# Side-chain replacements in a minibinder against a Lactiplantibacillus XRE family regulator

The site on this XRE family transcriptional regulator from Lactiplantibacillus is largely polar. Charged groups, amides and hydroxyls lie among a few nonpolar side chains, so a binder must find surface to pack against while offering partners to the polar groups it shields from water.

Target sequence: MVERATKELFNEIKHASEADQFMTNMATSFIRTNPAEYLAELIQIKHVTKSQVIRRANLTPSIGYQYFDGKRRPNRARIIALGFGFQLTLTELNTMLKRTGYAVLYAKDEWDALVIFALSQRFDLNRTDELLYQYGLGTITDED

Starting minibinder, 63 residues: NDDDDEARRMESLMLLDRFLQMVARGEADSGAGRAVYDRLLRVGLKYIPRAEIEYDIEILAAQ

Folding the sequences together gives this model.
Amino acid sequence: MVERATKELFNEIKHASEADQFMTNMATSFIRTNPAEYLAELIQIKHVTKSQVIRRANLTPSIGYQYFDGKRRPNRARIIALGFGFQLTLTELNTMLKRTGYAVLYAKDEWDALVIFALSQRFDLNRTDELLYQYGLGTITDED
Amino acid sequence: NDDDDEARRMESLMLLDRFLQMVARGEADSGAGRAVYDRLLRVGLKYIPRAEIEYDIEILAAQ
């Protein structure tokens, strides 16, 4: 949770003169309960195909398309895998985690710290999994 | 029934994925590529909007 953002959200609420305008202005700040909507936004923003993202994320087509269709909710490890599929930066992946209702990557957690390092080095998912395995940790691909 | 329809929808999505892999490898115009595409249009359009198929092909062709 970003404490400064919460305070600024309170300020925006206090100064809003119309609920519809307020909701429009703050739409990207709210935690979403349906990840499929955010994934669809990323498809358009990143100008990629679902097939590319699914393959890069080491997902089977059936499971991957179910995430995009909203028929299956990805857990945190799957959101992180999808983040690699979209080739997100650390900032973008933490935004995705927040928007889908999961804890952001936390540098004091060993597993998360290695993922942060991998993102800083521009590793893909397979190389990140190798790094996690080297340190005796569960890989993103096999984590459920 | 709903289970059979979901199975056919998923089969159509896997057929799309197979074709897109061929597009990415430059094999869309091969005999196998044309056969997969023809099947995708014949059975998949009930489940996958044509615009989505065309978007995906266009994205891969531009890369």
């Amino acid at each position: 949770m970003v404490e400064r953002a919460t305070k600024e959200l309170f300020n925006e609420i206090k100064h809003a003169s119309e609920a519809d305008q307020f909701m429009t202005n703050m739409a990207t700040s709210f935690i979403r309960t349906n990840p499929a909507e955010y994934l669809a936004e990323l498809i358009q923003i990143k100008h990629v195909t679902k097939s590319q993202v699914i393959r890069r994320a080491n997902l089977t087509p059936s499971i991957g398309y179910q995430y995009f269709d909203g028929k299956r909710r990805p857990n945190r490890a799957r959101i992180i895998a999808l983040g690699f599929g979209f080739q997100l930066t650390l900032t973008e992946l933490n935004t995705m985690l927040k928007r889908t209702g999961y804890a952001v990557l936390y540098a004091k957690d060993e597993w998360d710290a290695l993922v942060i390092f991998a993102l800083s080095q521009r590793f893909d998912l397979n190389r990140t999994d190798e790094l996690l395995y080297q340190y005796g940790l569960g890989t993103i691909t096999d984590e459920d | 029934n709903d289970d059979d329809d979901e199975a056919r929808r998923m089969e159509s999505l896997m057929l799309l994925d197979r074709f897109l892999q061929m597009v990415a490898r430059g094999e869309a115009d091969s005999g196998a590529g044309r056969a997969v595409y023809d099947r995708l249009l014949r059975v998949g359009l009930k489940y996958i909007p044509r615009a989505e198929i065309e978007y995906d092909i266009e994205i891969l062709a531009a890369q």

All structures and outcomes here come from structure prediction, and binding has not been measured. The starting model meets the target mainly through binder helices 1 and 3. Each step makes one or two replacements in the running best, initially the starting design, and is compared with it.

## 1. M10Q and L20Y

Together, M10Q and L20Y rank worse than the running best. In binder helix 1, Met10 lies against target Ser62 and Gln66, while Leu20 only grazes target Ser51. The variant cannot be placed reliably on the target. Added polarity at position 10 or added bulk at 20 could be responsible, and neither replacement is kept.

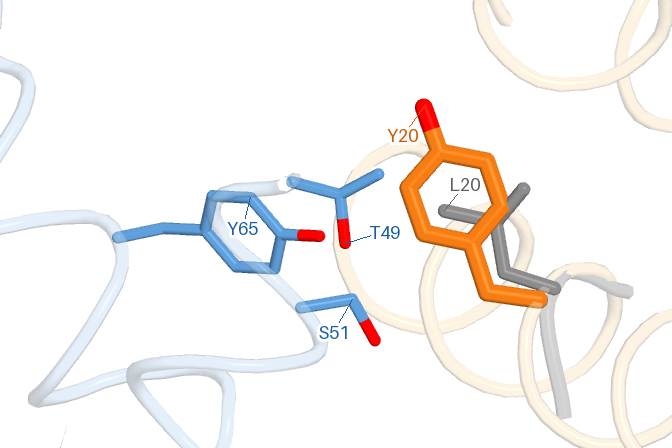
L20Y laid onto the earlier pose, with the old side chain gray, the new one orange and target Thr49, Ser51 and Tyr65 blue. Only one of the repeated predictions is pictured each time, with dashes for its possible hydrogen bonds; the description keeps to bonds found in a majority of the models.

## 2. Q21E and L60A

The pair Q21E and L60A is a predicted loss and is dropped. Binder Gln21 rests against target Arg55, and Leu60, in helix 3, covers target Thr49 and Gln52. Glutamate could in principle attract the arginine, whereas alanine gives up most of leucine's packing surface. No dependable pose emerges to show either effect.

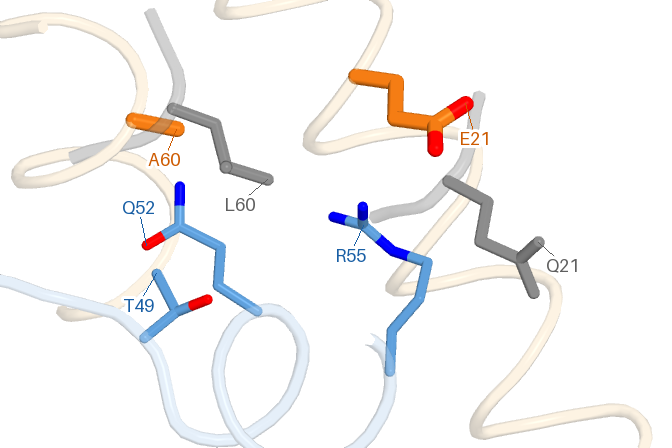
L60A and Q21E with target Thr49, Gln52 and Arg55.

## 3. E6T and E52I

Combining E6T with E52I is expected to hurt, so the running best stands. Binder Glu6 and Glu52 form salt bridges with target Lys71 and Lys50, respectively. Neither new side chain is charged, which suggests lost charge pairing as the cause, although the variant's position is uncertain.

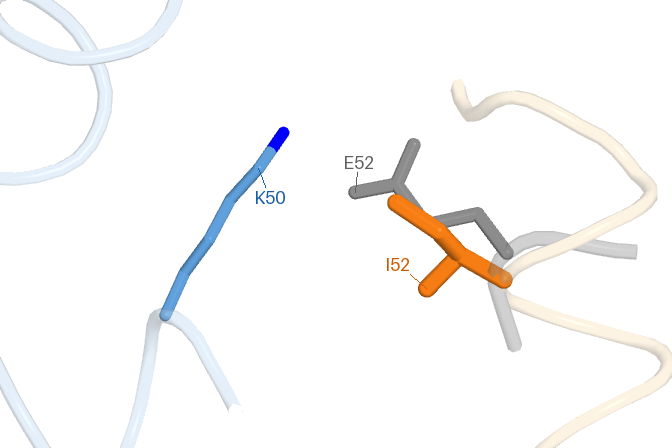
E52I laid onto the earlier pose beside target Lys50.

## 4. E6A and L13R

With E6A and L13R, the design ranks worse and is set aside. Alanine removes the acid that pairs with target Lys71, and arginine puts a charge where binder Leu13 meets the ring of target Tyr65. A more positive helix 1 may sit poorly near that lysine, but the new contacts are unresolved.

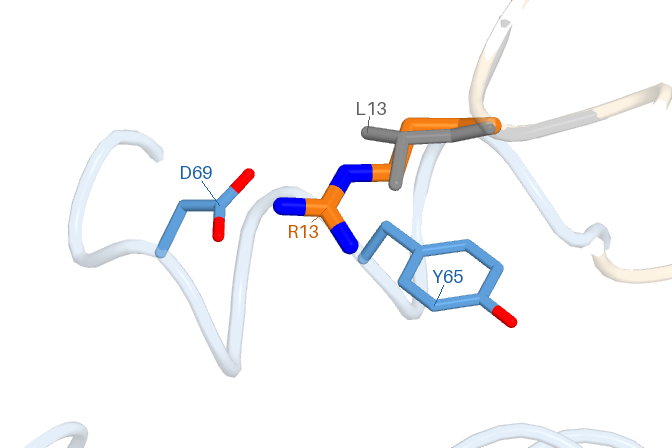
L13R overlaid on the earlier pose, with target Tyr65 and Asp69.

## 5. L16H and L60M

The replacements L16H and L60M give a predicted loss, and both leucines stay. Binder Leu16 brushes target Tyr65, and Leu60 sits against target Thr49 and Gln52. Histidine is more polar than leucine and methionine more flexible. Either might loosen the fit, though the model offers no trustworthy arrangement to inspect.

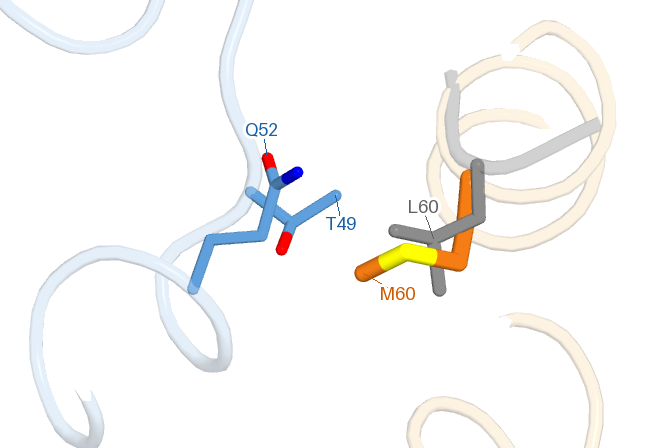
L60M overlaid on the earlier pose, with target Thr49 and Gln52.

## 6. L16V

On its own, L16V ranks worse and is discarded. The marginal contact between binder Leu16 and target Tyr65 hardly explains this, and the variant has no reliable pose. Since histidine here also accompanies a loss, leucine's shape and strong helix preference may support the binder's own fold.

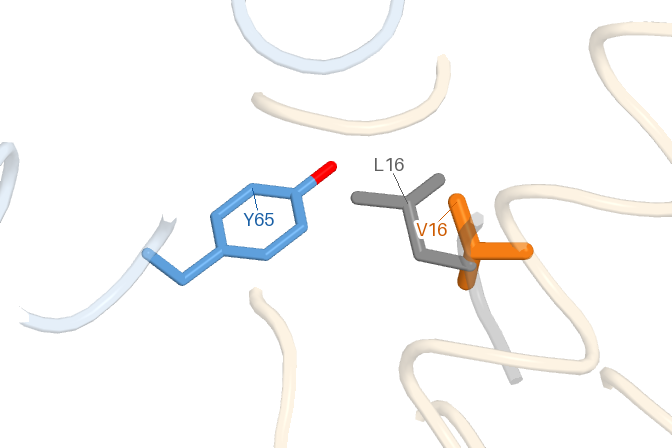
L16V beside target Tyr65.

## 7. M10L

M10L leaves the ranking about level, and the running best keeps its methionine. Leucine is similarly nonpolar and might cover target Ser62 and Gln66 much as binder Met10 does. The modelled complex is too uncertain to confirm that.

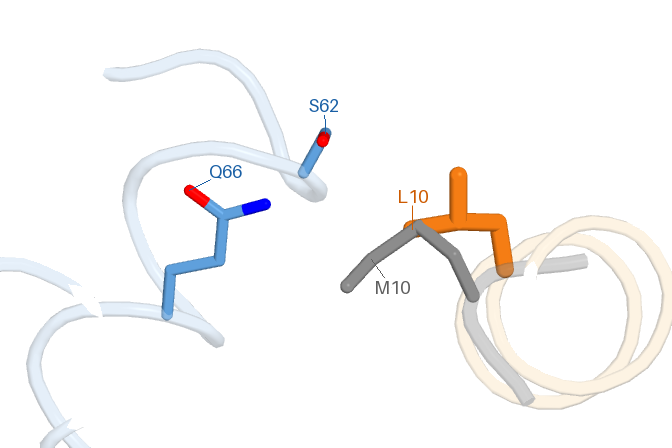
M10L with target Ser62 and Gln66.

## 8. L60K

The single replacement L60K is expected to hurt and is not retained. It exchanges the branched hydrocarbon against target Thr49 and Gln52 for a flexible, positive side chain. That charge may be unwelcome near target Arg55, an inference made without a settled pose.

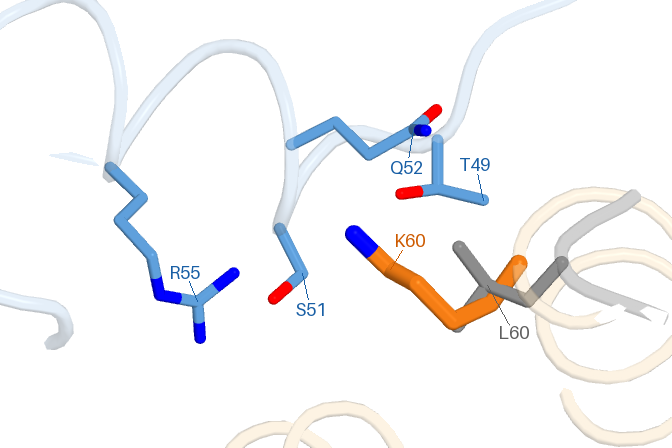
L60K laid onto the earlier pose, with target Thr49, Ser51, Gln52 and Arg55.

## 9. D17N and L60V

Pairing D17N with L60V brings a predicted loss, leaving the running best unchanged. Binder Asp17 hydrogen bonds to target Ser51, forms a salt bridge with target Arg55 and touches target Pro61. Asparagine keeps the shape without the charge, while valine shortens binder position 60. The lost salt bridge is a plausible cause, but the effects are not separated and the variant's placement is unclear.

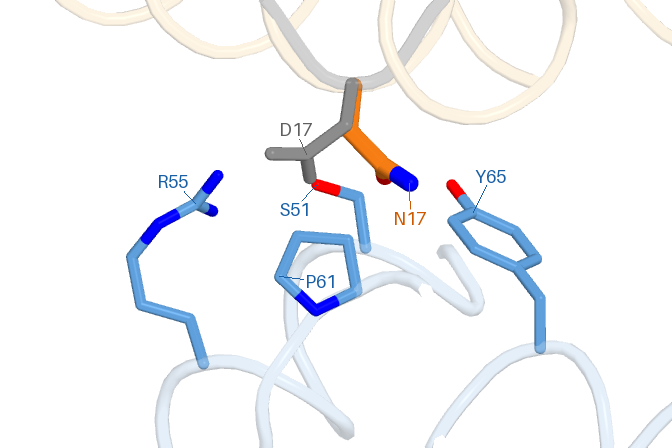
D17N overlaid on the earlier pose, with target Ser51, Arg55, Pro61 and Tyr65.

## 10. Y55I and Q63Y

The variant carrying Y55I and Q63Y ranks worse and goes no further. Binder Tyr55 leans on target Ile43, and the terminal Gln63 hydrogen bonds to target Gln52. Isoleucine has less reach than tyrosine, and a phenol ring cannot copy an amide's geometry. Either contact could suffer, though no firm pose shows which.

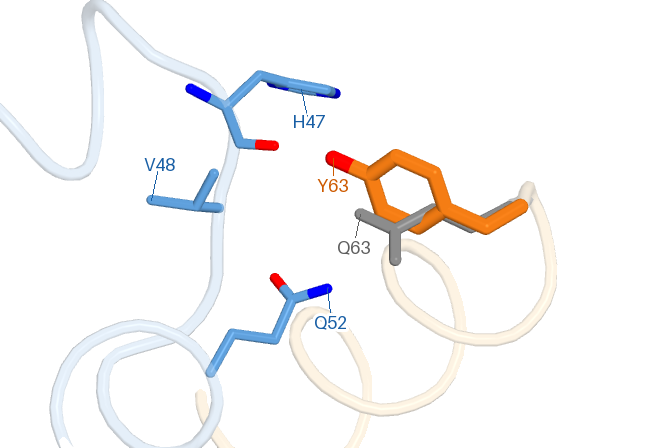
Q63Y laid onto the earlier pose, with target His47, Val48 and Gln52.

## 11. Q63M

Q63M alone is a predicted loss, so glutamine remains. Methionine is of similar size but lacks the amide that bonds to target Gln52. Although the variant's contacts cannot be assigned, the result suggests that this polar link at the binder's end is useful.

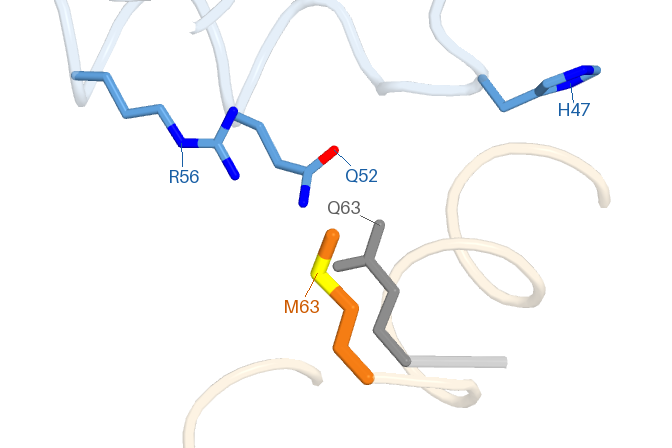
Q63M with target His47, Gln52 and Arg56.

## 12. I59N

Introducing I59N is expected to hurt, and the replacement is dropped. Binder Ile59 nestles against the target loop of His47, Val48 and Thr49. The smaller, polar asparagine probably covers this loop poorly and costs more to remove from water. The model finds no convincing placement for the variant.

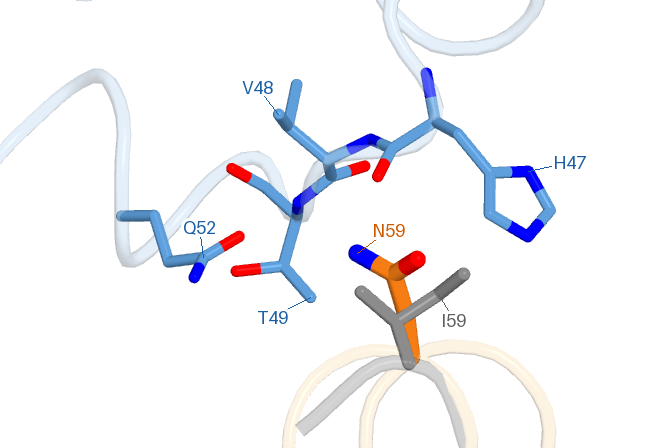
I59N overlaid on the earlier pose, with target His47, Val48, Thr49 and Gln52.

## 13. E6Y and I59A

Made together, E6Y and I59A rank worse, and neither is carried forward. Tyrosine cannot form the salt bridge with target Lys71, and alanine leaves little side chain to meet the target loop around Val48. The outcome fits a need for nonpolar bulk at binder position 59, but the pose is uncertain and either replacement could contribute.

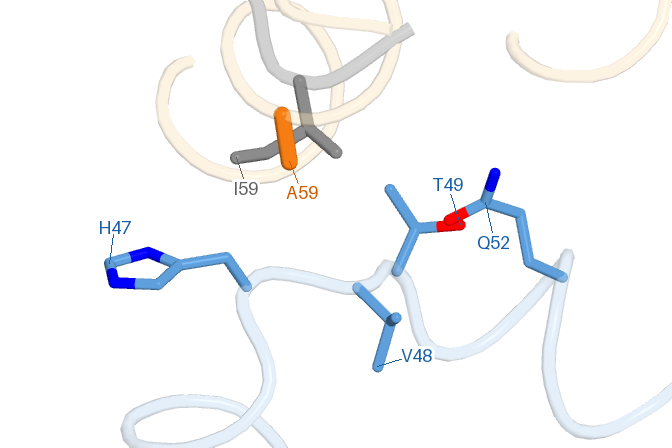
I59A with target His47, Val48, Thr49 and Gln52.

## 14. L13Y

L13Y is a predicted gain, and this variant becomes the running best. Binder Tyr13 lies against target Tyr65, as the leucine did, and binder Glu6 gains a hydrogen bond to target Gln66. A broad aromatic ring with a polar tip may suit this surface better than leucine does, without bringing the charge of the arginine in step 4.

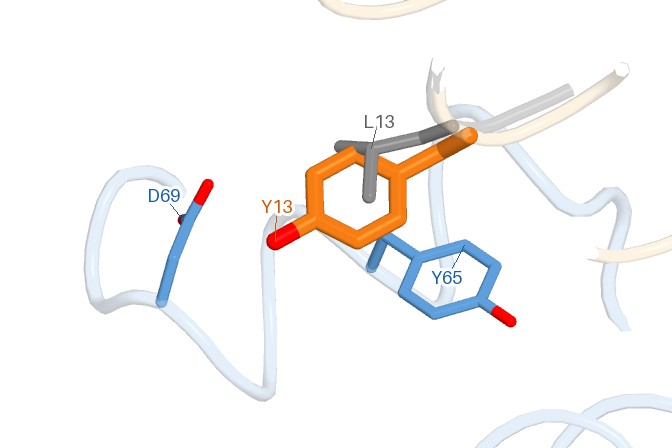
L13Y with target Tyr65 and Asp69.

## 15. Y55R and L60V

Adding Y55R and L60V is expected to help, and both join Tyr13 in the running best. Before the change, binder Tyr55 rests on target Ile43 and hydrogen bonds to the backbone of target Ile43 and Val48. Arginine preserves these contacts, having a long stem for packing and a guanidinium group well suited to backbone carbonyls. Binder Val60 only skims target Thr49 and Gln52.

In helix 1, Met10 now reaches target Tyr65 and Met14 meets target Pro61, while Glu6 loses its bond to target Gln66. Neither replacement can be credited alone, but full leucine packing at position 60 appears dispensable here.

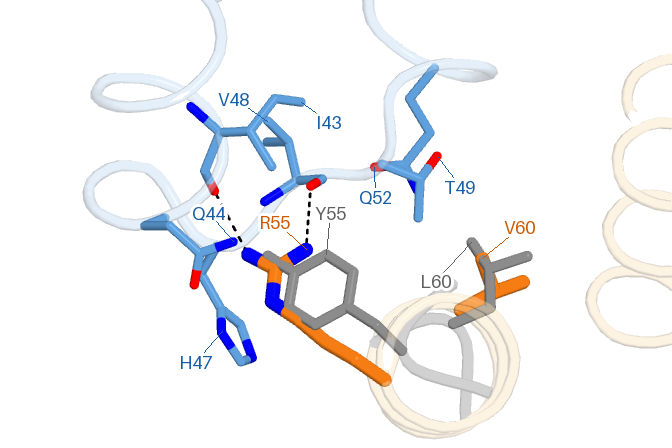
Y55R and L60V with target Ile43, Gln44, His47, Val48, Thr49 and Gln52.

## 16. M10L and E58R

With M10L and E58R, the design ranks far better and takes over as the running best. Binder Leu10 keeps methionine's contacts with target Pro61 and Ser62 but not Tyr65. Position 58, in helix 3, has no lasting target contact as either glutamate or arginine. Elsewhere, binder Asp17 settles against target Ser51, and binder Arg55 adds a hydrogen bond to the backbone of target Lys46.

The contacts at the replaced positions do not explain so large a predicted gain. M10L is neutral in step 7, but in a different background, so the benefit could come from the charge reversal, the leucine or both.

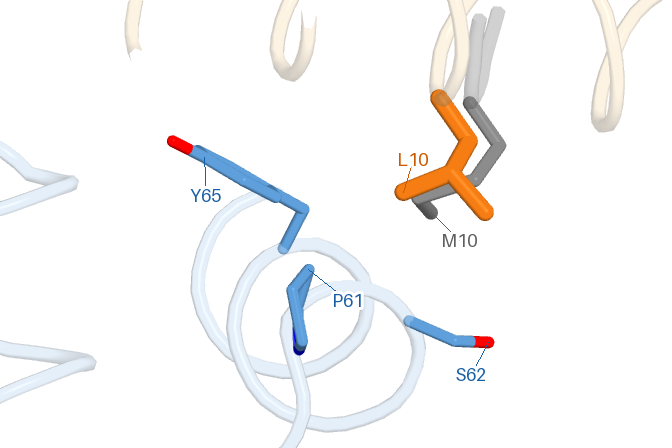
M10L with target Pro61, Ser62 and Tyr65.

## 17. E6Y and Q63Y

The combination of E6Y and Q63Y ranks worse and is not adopted. Binder Glu6 by now only grazes target Gln66 and Lys71, whereas Tyr6 lies against both and against target Asp69, to which it hydrogen bonds. Binder Arg9 also gains a salt bridge with that aspartate.

Binder Tyr63, however, trades the hydrogen bond to target Gln52 for faint contact with target His47, Gln52 and Arg56. Binder Met14 leaves target Pro61, and binder Arg55 loses its bond to the target Lys46 backbone. These losses may outweigh the new contacts around position 6.

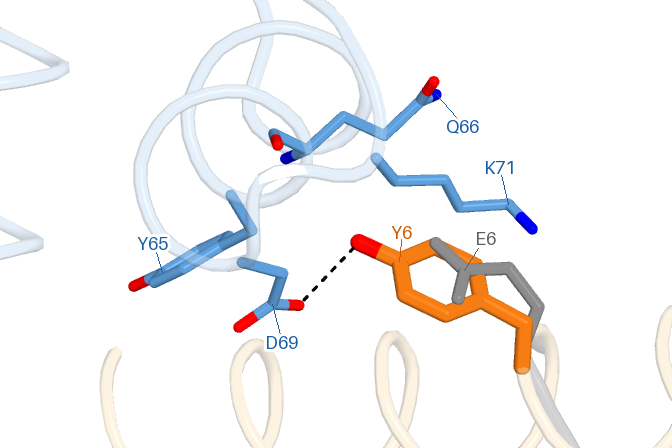
E6Y with target Tyr65, Gln66, Asp69 and Lys71.

## The overall best and what the target favors

The best design comes from step 16. It carries M10L, L13Y, Y55R, E58R and L60V, ranks far better than the start and has a confidently predicted interface.

Final sequence: NDDDDEARRLESYMLLDRFLQMVARGEADSGAGRAVYDRLLRVGLKYIPRAEIERDIRIVAAQ

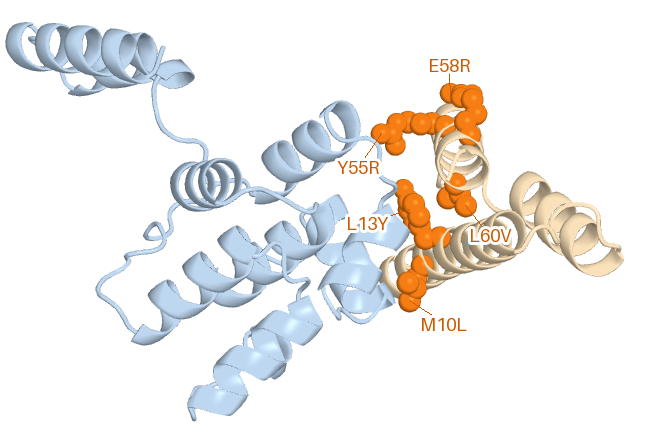
The final complex, with the target pale blue, the binder pale orange and side chains that differ from the start as orange spheres.

On binder helix 1, the predictions favor tyrosine at position 13, the only replacement to give a gain on its own. In the final model it lies against target Tyr65 and Lys50 and hydrogen bonds to the lysine. Nonpolar Leu10 and Met14 cover the target surface around Pro61, while Asp17 supplies an acid for target Ser51 and Arg55.

On helix 3, the favored arrangement has an acid at position 52 for target Lys50 and a long hydrogen-bond donor at 55 for the backbone of target Ile43, Lys46 and Val48. Binder Asp56 meets target Thr49, nonpolar Ile59 covers the target loop from His47 to Thr49, and the amide of Gln63, just past the helix, bonds to target Gln52. Binder Arg58 and Val60 accompany gains, but their separate value is unknown.

The predictions disfavor valine at binder position 16, asparagine at 59, lysine at 60 and loss of the amide at 63. Removing the binder's acids at 6, 17 or 52 also ranks worse, though always alongside another replacement. Overall, they favor keeping both helices engaged, with matched polar partners around the nonpolar contacts, over adding contacts in one place at the expense of another.